The target, uncharacterized protein MJ0783 from Methanocaldococcus jannaschii: MEILDLTQTLINFPYPGDPELRIIEKKIDGFIVSEIIMGSHLCTHIDYPKHVGLENRIPFKDGIIKGKGYCISLDDFERNKLPACDILLIYTGFSKYWGRDEYFEKIPEIPFLDDIIKSNIKCVGIDACTIGGFEEHKRLLSNNILIIENLNENLKNLVGKSFYFLGLPLKIFDIDASPIRCIAIL

The starting design, an 87-residue minibinder: SESIEIMNLVAGNKDVLEELKKEGMSPEDIEELKRLYKEFLENGGEVSLELRIFLQKHFNIFIPALRELMGGNKEIIRMFLKVARNH

In silico complex, binder last:
């Protein structure tokens, strides 16, 4: 069994205008106890329908993002059909800009969103800062297709492969997005 | 405000409008930008959802145009990213 971690390290690298990460160490009765202040869309995170003003209705039992994953490359996707999977990962290669200002300028153009919506795919994930603008988010989320953004460069190693995907968001009630730990099990 | 500053630059500046045309913005979209800019000014400099969606739709035209005319000014690019808000 091989486990590939798809999650970016949590660092102060928010989308411009989003809340910054603050980690404040305190000493309480001889223990170090940190306060963590962060935006809900910081680093590797999952978008819920509330992000676009909709009521949350999550297609995954207990809020755990799991099932058959498949990874495609955005640059090579000229095919007329999508793979049969629960979670579709889209490799853009923009993760190579992670930590650099240029990263937020790299907005993917995904011409097959309608095909995703017509499919049985329940979640899409991408190694870019976003899946698109408001319209792209709303089209996916209004059809109960969740969105994972800021996946790491390890998606490159999954292109053309089927695997078991496991995404574990923080268990936060009624929120627009959550930090999420994402892995592939080969 | 940063919104007024960047919108005056991208929609109220003739040199930027010409660069948007060179980068591929259609005449119809230029007229739509001008309409949205007028509404933005009339609405006290508040960025509407319609304006934000327009900026997002043409993001890959605006960014090259700003880089060409602003000489790599990272603060101007940052202000535009903030207003367009693809996230």
């Amino acid at each position: 069994m091989e486990i590939l971690d798809l999650t970016q390290t949590l660092i102060n690298f928010p989308y411009p205008g989003d809340p910054e990460l603050r980690i404040i160490e305190k000493k309480i009765d001889g223990f170090i106890v940190s306060e963590i202040i962060m935006g809900s869309h910081l680093c590797t995170h999952i978008d819920y329908p509330k992000h676009v003003g909709l009521e949350n209705r999550i297609p995954f039992k207990d809020g755990i993002i799991k099932g058959k994953g498949y990874c495609i490359s955005l640059d090579d996707f000229e095919r007329n059909k999508l793979p049969a999977c629960d979670i579709l990962l889209i490799y853009t290669g923009f993760s190579k800009y992670w930590g650099r200002d240029e990263y937020f300028e790299k907005i993917p153009e995904i011409p097959f969103l309608d095909d995703i919506i017509k499919s049985n795919i329940k979640c899409v994930g991408i190694d870019a800062c976003t899946i698109g603008g408001f319209e792209e988010h709303k089209r996916l989320l209004s059809n109960n297709i969740l969105i994972i953004e800021n996946l790491n460069e390890n998606l490159k190693n999954l292109v053309g492969k089927s695997f078991y995907f496991l995404g574990l968001p923080l268990k936060i009630f009624d929120i627009d997005a959550s930090p999420i730990r994402c892995i592939a099990i080969l | 405000s940063e919104s007024i500053e960047i919108m005056n630059l991208v929609a109220g500046n003739k040199d930027v409008l010409e660069e948007l045309k060179k980068e591929g913005m259609s005449p119809e979209d230029i007229e739509e930008l001008k309409r949205l800019y007028k509404e933005f000014l009339e609405n006290g400099g508040e960025v509407s959802l319609e304006l934000r969606i327009f900026l997002q739709k043409h993001f890959n035209i605006f960014i090259p145009a700003l880089r060409e005319l602003m000489g790599g000014n990272k603060e101007i690019i940052r202000m535009f990213l903030k207003v367009a808000r693809n996230h």

The binder met the target through its fourth and fifth helices and its C-terminal tail. Helix 4 lay against target residues G133 to E135 and reached E105, I107 and E109. Helix 5 covered the target's Y15 to G17 loop along with F104 and E105, while the tail touched target Y15, D18, H41, I107 and T130. All structures and binding outcomes here were predicted by a model rather than measured.

## Candidate 1: L81S/K82Q

With L81S/K82Q, predicted affinity fell far below that of the starting design. Binder L81 had rested against target P16, F104 and E105, whereas serine kept only the backbone hydrogen bond to Y15. Binder Q82 preserved the lysine's contacts with target P16 and G17, so lost leucine packing was the likelier cause.

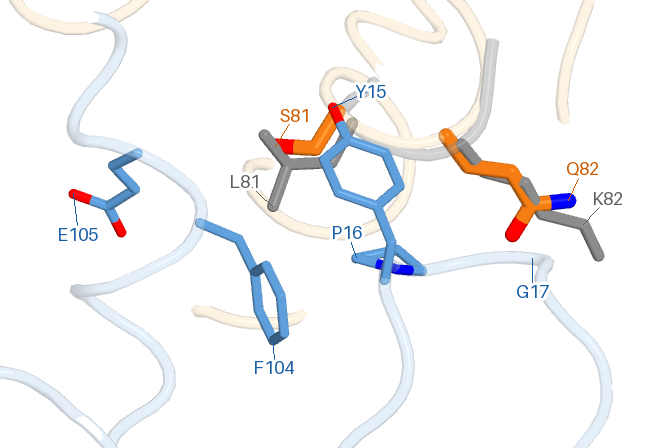
L81S/K82Q, with old side chains in gray, new ones in orange, and target Y15, P16, G17, F104 and E105 in blue. Dashes in these pictures mark polar contacts in a single prediction; the text goes by what most predictions agree on, which may be fewer bonds.

## Candidate 2: L49F

L49F was slightly disfavored by the calculation. Leucine and phenylalanine both lay against target F134, so the larger ring found no new partner. Polar contacts appeared elsewhere and binder L81 lost touch with target E105, leaving no clear explanation.

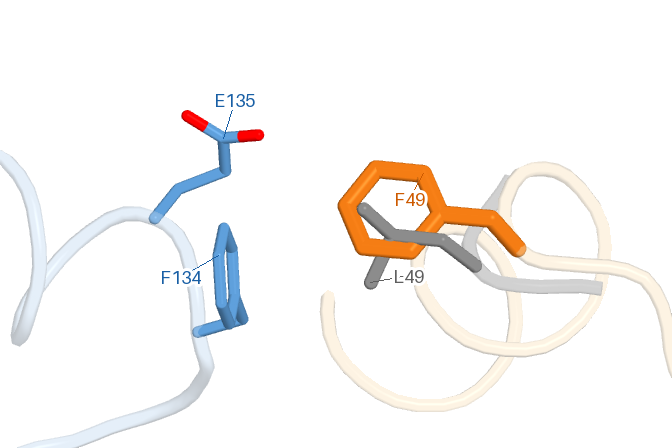
L49F beside target F134 and E135.

## Candidate 3: F59W/N86V

F59W/N86V left predicted affinity about the same. Binder W59 kept contact with target I107 but not E105. Binder V86 retained the backbone hydrogen bonds to target Y15 and T130 and added packing against both, so gains and losses may have cancelled.

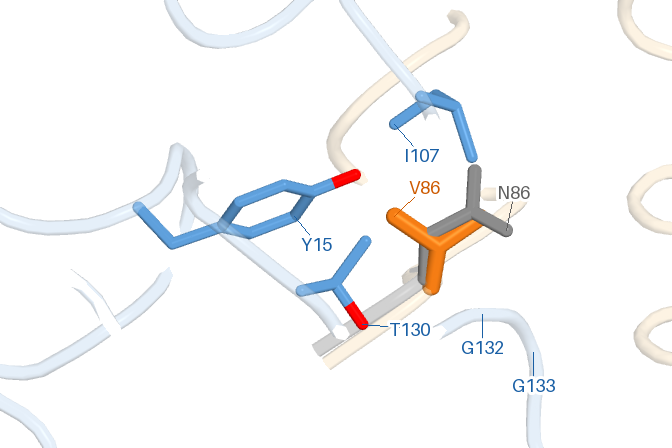
N86V among target Y15, I107 and T130.

## Candidate 4: N86T/H87L

The predicted effect of N86T/H87L was roughly neutral, and the starting design remained the running best. Binder T86 added a hydrogen bond to target Y15. Binder L87 stayed against target Y15 and H41, trading the histidine's hydrogen bond with D18 for a backbone bond to target H51.

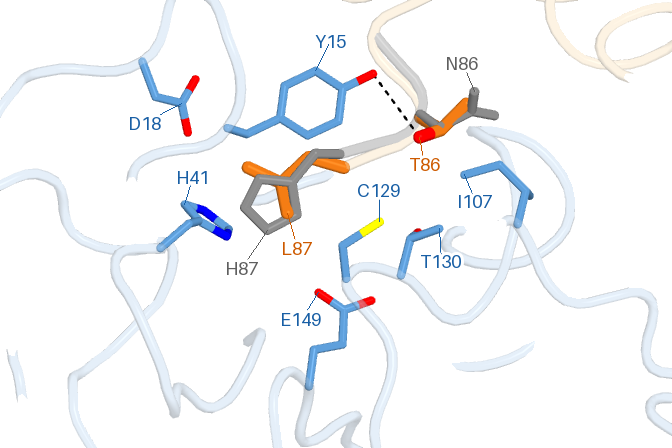
N86T/H87L with target Y15, D18, H41, I107 and T130.

## Candidate 5: R67K

Predicted affinity rose slightly with R67K, which became the running best. Lysine formed a salt bridge with target E105, as arginine had. Either positive side chain suited this acidic partner, and the contacts did not explain the small preference.

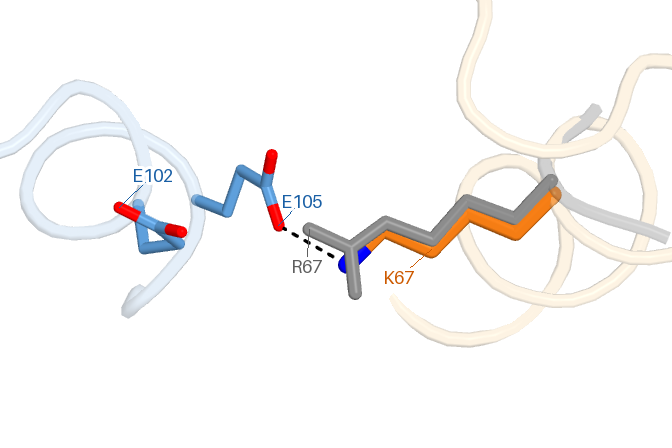
R67K near target E102 and E105.

## Candidate 6: I63K

I63K made the design far less likely to bind, by the model. Binder I63 had only grazed target E105, yet the variant could not be placed reliably on the target. The isoleucine may have supported the binder's own fold, a role poorly suited to a charged side chain.

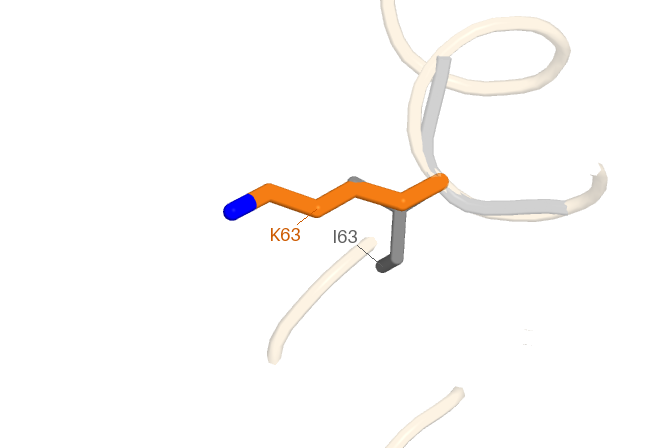
I63K, with the previous binder superimposed on the new pose.

## Candidate 7: H58Q/N86P

The calculation favored H58Q/N86P, and both substitutions joined R67K in the running best. Binder position 58 had no lasting target contact before or after. Proline gave up the backbone hydrogen bonds to target Y15 and T130 and nestled against those residues instead, still touching I107. Elsewhere, binder K57 gained a salt bridge to target E135. A compact, stiff ring may have suited the tail, but neither substitution was tested alone.

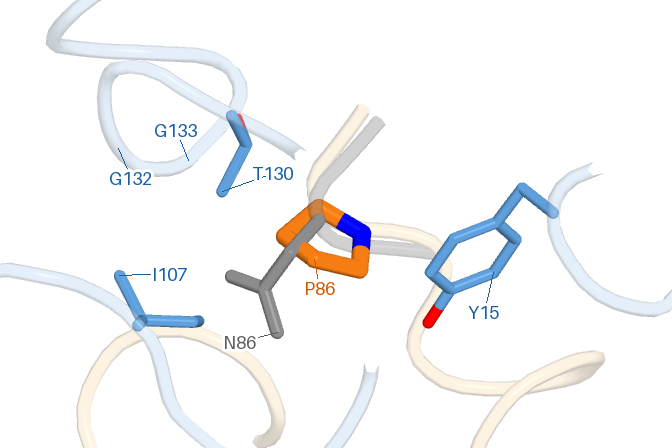
N86P among target Y15, I107 and T130.

## Candidate 8: R78Y/L81W

Predicted affinity fell with R78Y/L81W. Binder Y78 stayed on target P16 and added a hydrogen bond to D101. Binder W81 reached target C129 but lost the backbone bond to Y15. Binder L49 and I53 also came away from target F134, suggesting that the added bulk shifted helix 4.

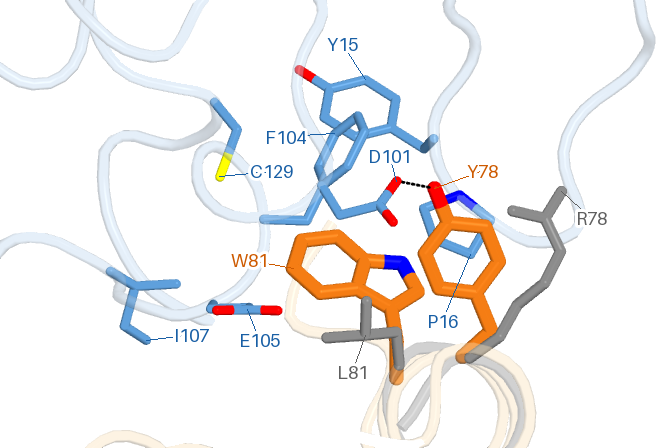
R78Y/L81W with target Y15, P16, D101, F104 and C129.

## Candidate 9: V83A/P86V

V83A/P86V was about as likely to bind as the running best, by the model, and was not kept. Binder position 83 stayed out of regular contact. Valine at 86 touched target Y15, I107 and T130, as proline had, and restored the backbone hydrogen bonds. Another compact nonpolar residue thus seemed acceptable there.

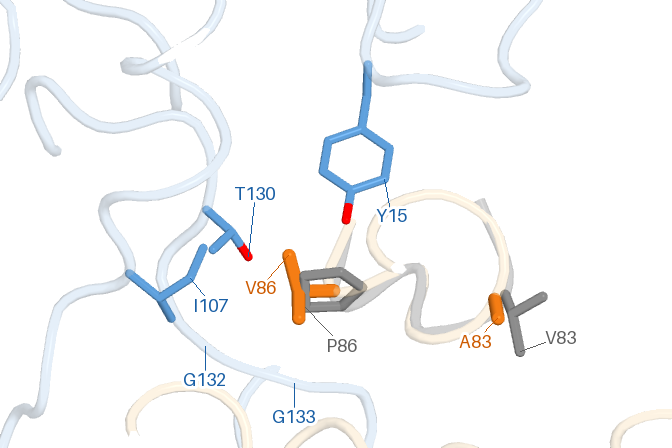
V83A/P86V with target Y15, I107 and T130.

## Candidate 10: K57Y/K82S

K57Y/K82S had a strongly negative predicted effect, and no dependable complex emerged. Binder K57 had paired with target E135, and binder K82 had lain across target P16 and G17. Tyrosine lacks the charge and serine the reach, so either loss could have been responsible.

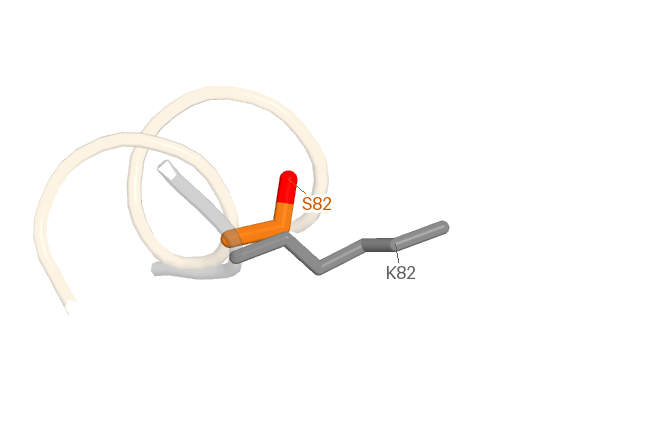
K82S, with the previous binder overlaid on the new pose.

## Candidate 11: I53H/R85M

The calculation heavily disfavored I53H/R85M and left the binder's placement uncertain. Binder I53 had sat against target F134 and E135, while binder R85 had formed a salt bridge with target D18. The pair put a polar ring at a packing position and removed a matched charge, and those effects could not be separated.

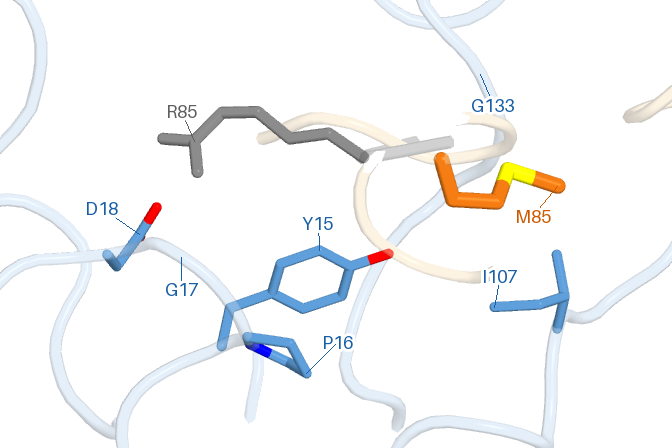
R85M near target Y15, P16, G17 and D18.

## Candidate 12: F59H/R78K

Predicted affinity fell sharply with F59H/R78K. Binder F59 had spanned target E105, K106 and I107, whereas histidine held only I107, adding a hydrogen bond to its backbone. At binder position 78, contact with target P16 gave way to a salt bridge with D101. The new polar contacts apparently did not make up for the lost packing.

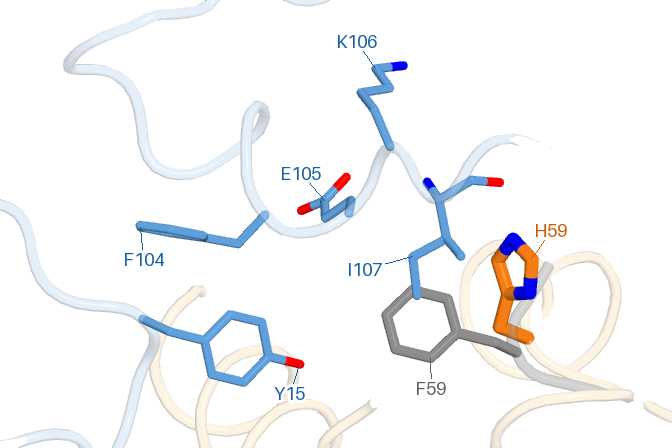
F59H beside target E105, K106 and I107.

## Candidate 13: D29A/L69A

The predicted effect of D29A/L69A was slightly positive, and the pair was carried into the running best. Neither binder position consistently touched the target before or after, so the contacts offered no explanation.

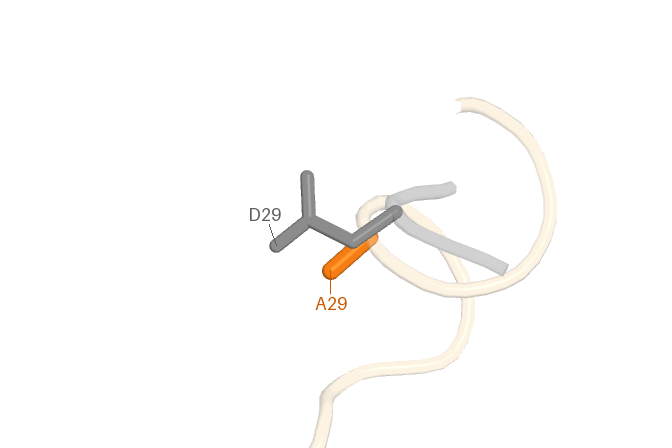
D29A, with no target residue near enough to be drawn.

## Candidate 14: L49I/M79L

L49I/M79L made little difference to predicted affinity and was not retained. Binder I49 met target F134 as leucine had, consistent with their similar size and chemistry. Neither side chain at binder position 79 engaged the target steadily.

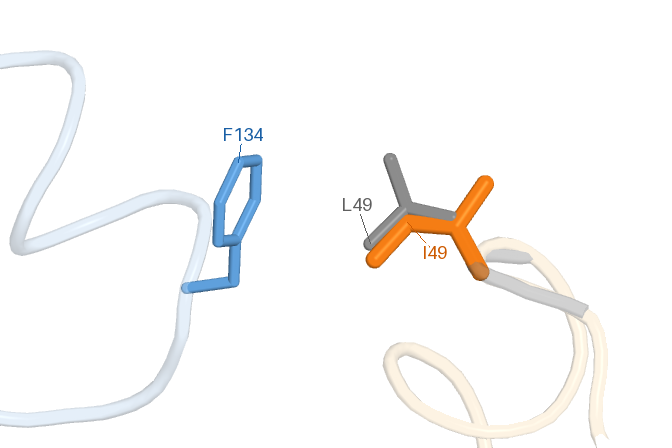
L49I beside target F134.

## Candidate 15: R78G

R78G was neither favored nor disfavored by the calculation, so the running best stood. Removing the side chain ended its contact with target P16, which appeared dispensable. This pointed toward L81W and F59H as the more damaging members of the earlier pairs involving binder position 78, without proving it.

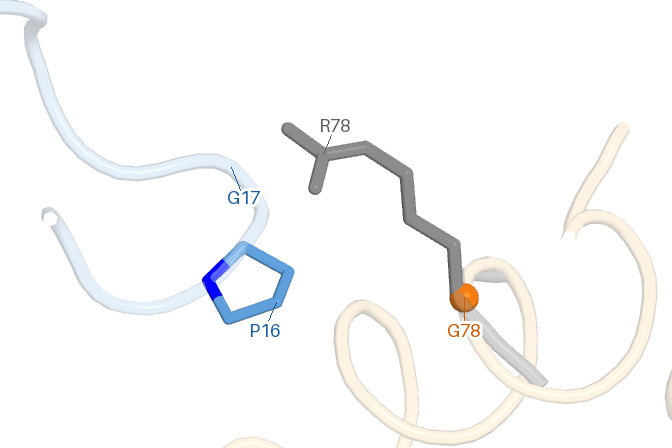
R78G near target P16 and G17.

## Candidate 16: L49W/Q56H

By the model, L49W/Q56H was much less likely to bind. Binder W49 remained on target F134, while the hydrogen bond from binder position 56 moved from the backbone of target F134 to that of G133. Binder K57 also lost its salt bridge to target E135. Either new ring could have disturbed the seating of helix 4.

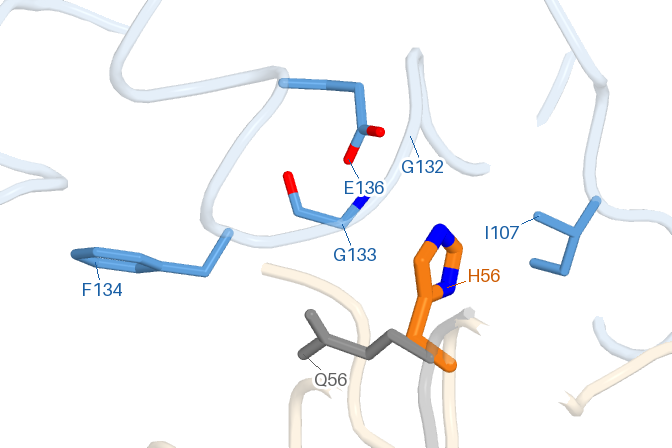
Q56H with target G132, G133 and F134.

## Candidate 17: Q58N/N60K

Q58N/N60K lowered predicted affinity. Binder position 58 again had no regular partner. Binder N60 had hydrogen-bonded to target E109 and the backbone of I107, whereas lysine made only a salt bridge to E109. The short amide probably fitted this loop better than a long charged side chain.

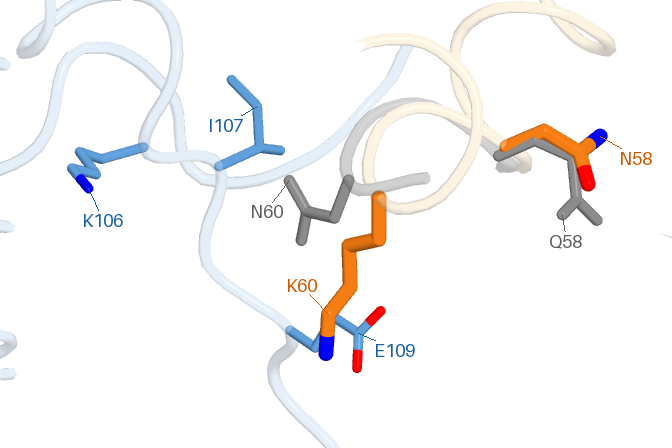
Q58N/N60K with target K106, I107 and E109.

## Candidate 18: R85G

The predicted effect of R85G was negative. The salt bridge to target D18 disappeared, and glycine merely brushed target Y15. Neighboring binder P86 also lost contact with target I107, so a looser tail may have compounded the missing charge.

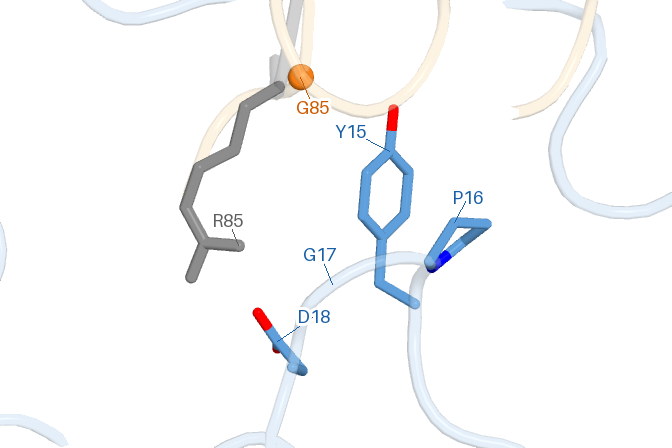
R85G beside target Y15, P16, G17 and D18.

## Candidate 19: L49I/P86F

L49I/P86F was disfavored by the calculation. Binder I49 kept its contact with target F134. Binder F86 retained the proline's partners, regained the backbone hydrogen bonds and reached target G133, but binder F59, N60 and L81 each lost some contact. Since L49I had been tolerated in another pair, crowding by the phenylalanine was the more plausible cause.

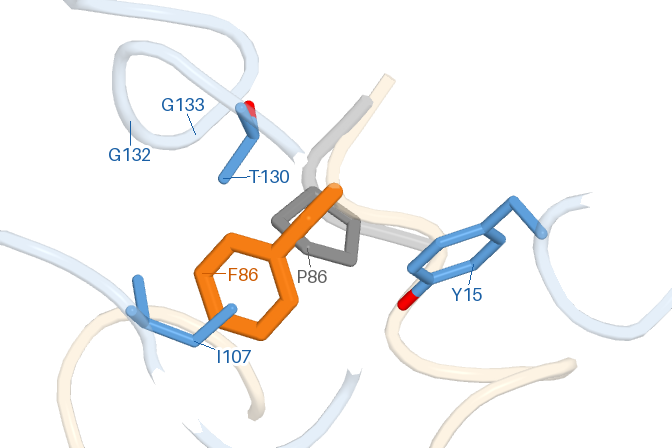
P86F among target Y15, I107, T130 and G133.

## The final design and the target's preferences

The best design overall was candidate 13, carrying D29A/H58Q/R67K/L69A/N86P: SESIEIMNLVAGNKDVLEELKKEGMSPEAIEELKRLYKEFLENGGEVSLELRIFLQKQFNIFIPALKEAMGGNKEIIRMFLKVARPH

Its predicted affinity was far above that of the starting design, and its interface was modelled with confidence.

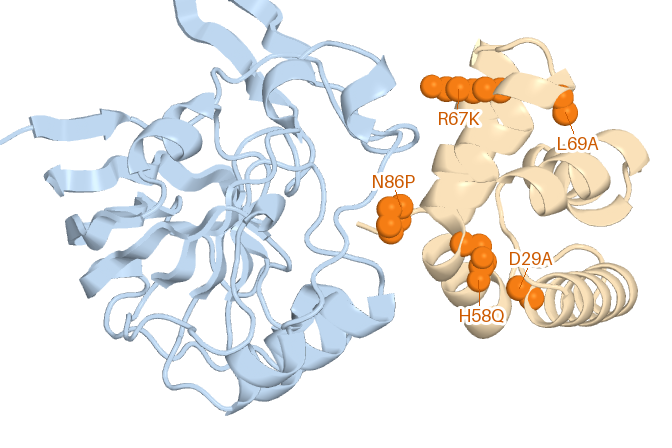
The final complex, with the target in pale blue, the binder in pale orange and side chains that differ from the start as orange spheres.

The predictions favored nonpolar side chains of the appropriate size: binder L81 against target Y15, P16 and F104, binder F59 across target E105 to I107, and aliphatic residues at binder 49 and 53 against target F134. At binder 86, they favored a compact residue, proline or valine, among target Y15, I107 and T130.

Around this packing, the favored designs placed the amides of binder Q56 and N60 against the target's backbone and kept the long K82 over target P16 and G17. Positive charges at binder 57, 67 and 85 faced target E135, E105 and D18, respectively. The value of binder R85 was tested alone, as was the dispensability of R78, but most other preferences rested on paired substitutions.

The calculations argued against a lysine in place of binder I63 and against losing the charge at 85. They also disfavored designs with large aromatics at binder 49, 81 or 86, serine at 81, or histidine at 53, 56 or 59. Extra hydrogen bonds and salt bridges were no assurance of higher predicted affinity, especially where packing was lost.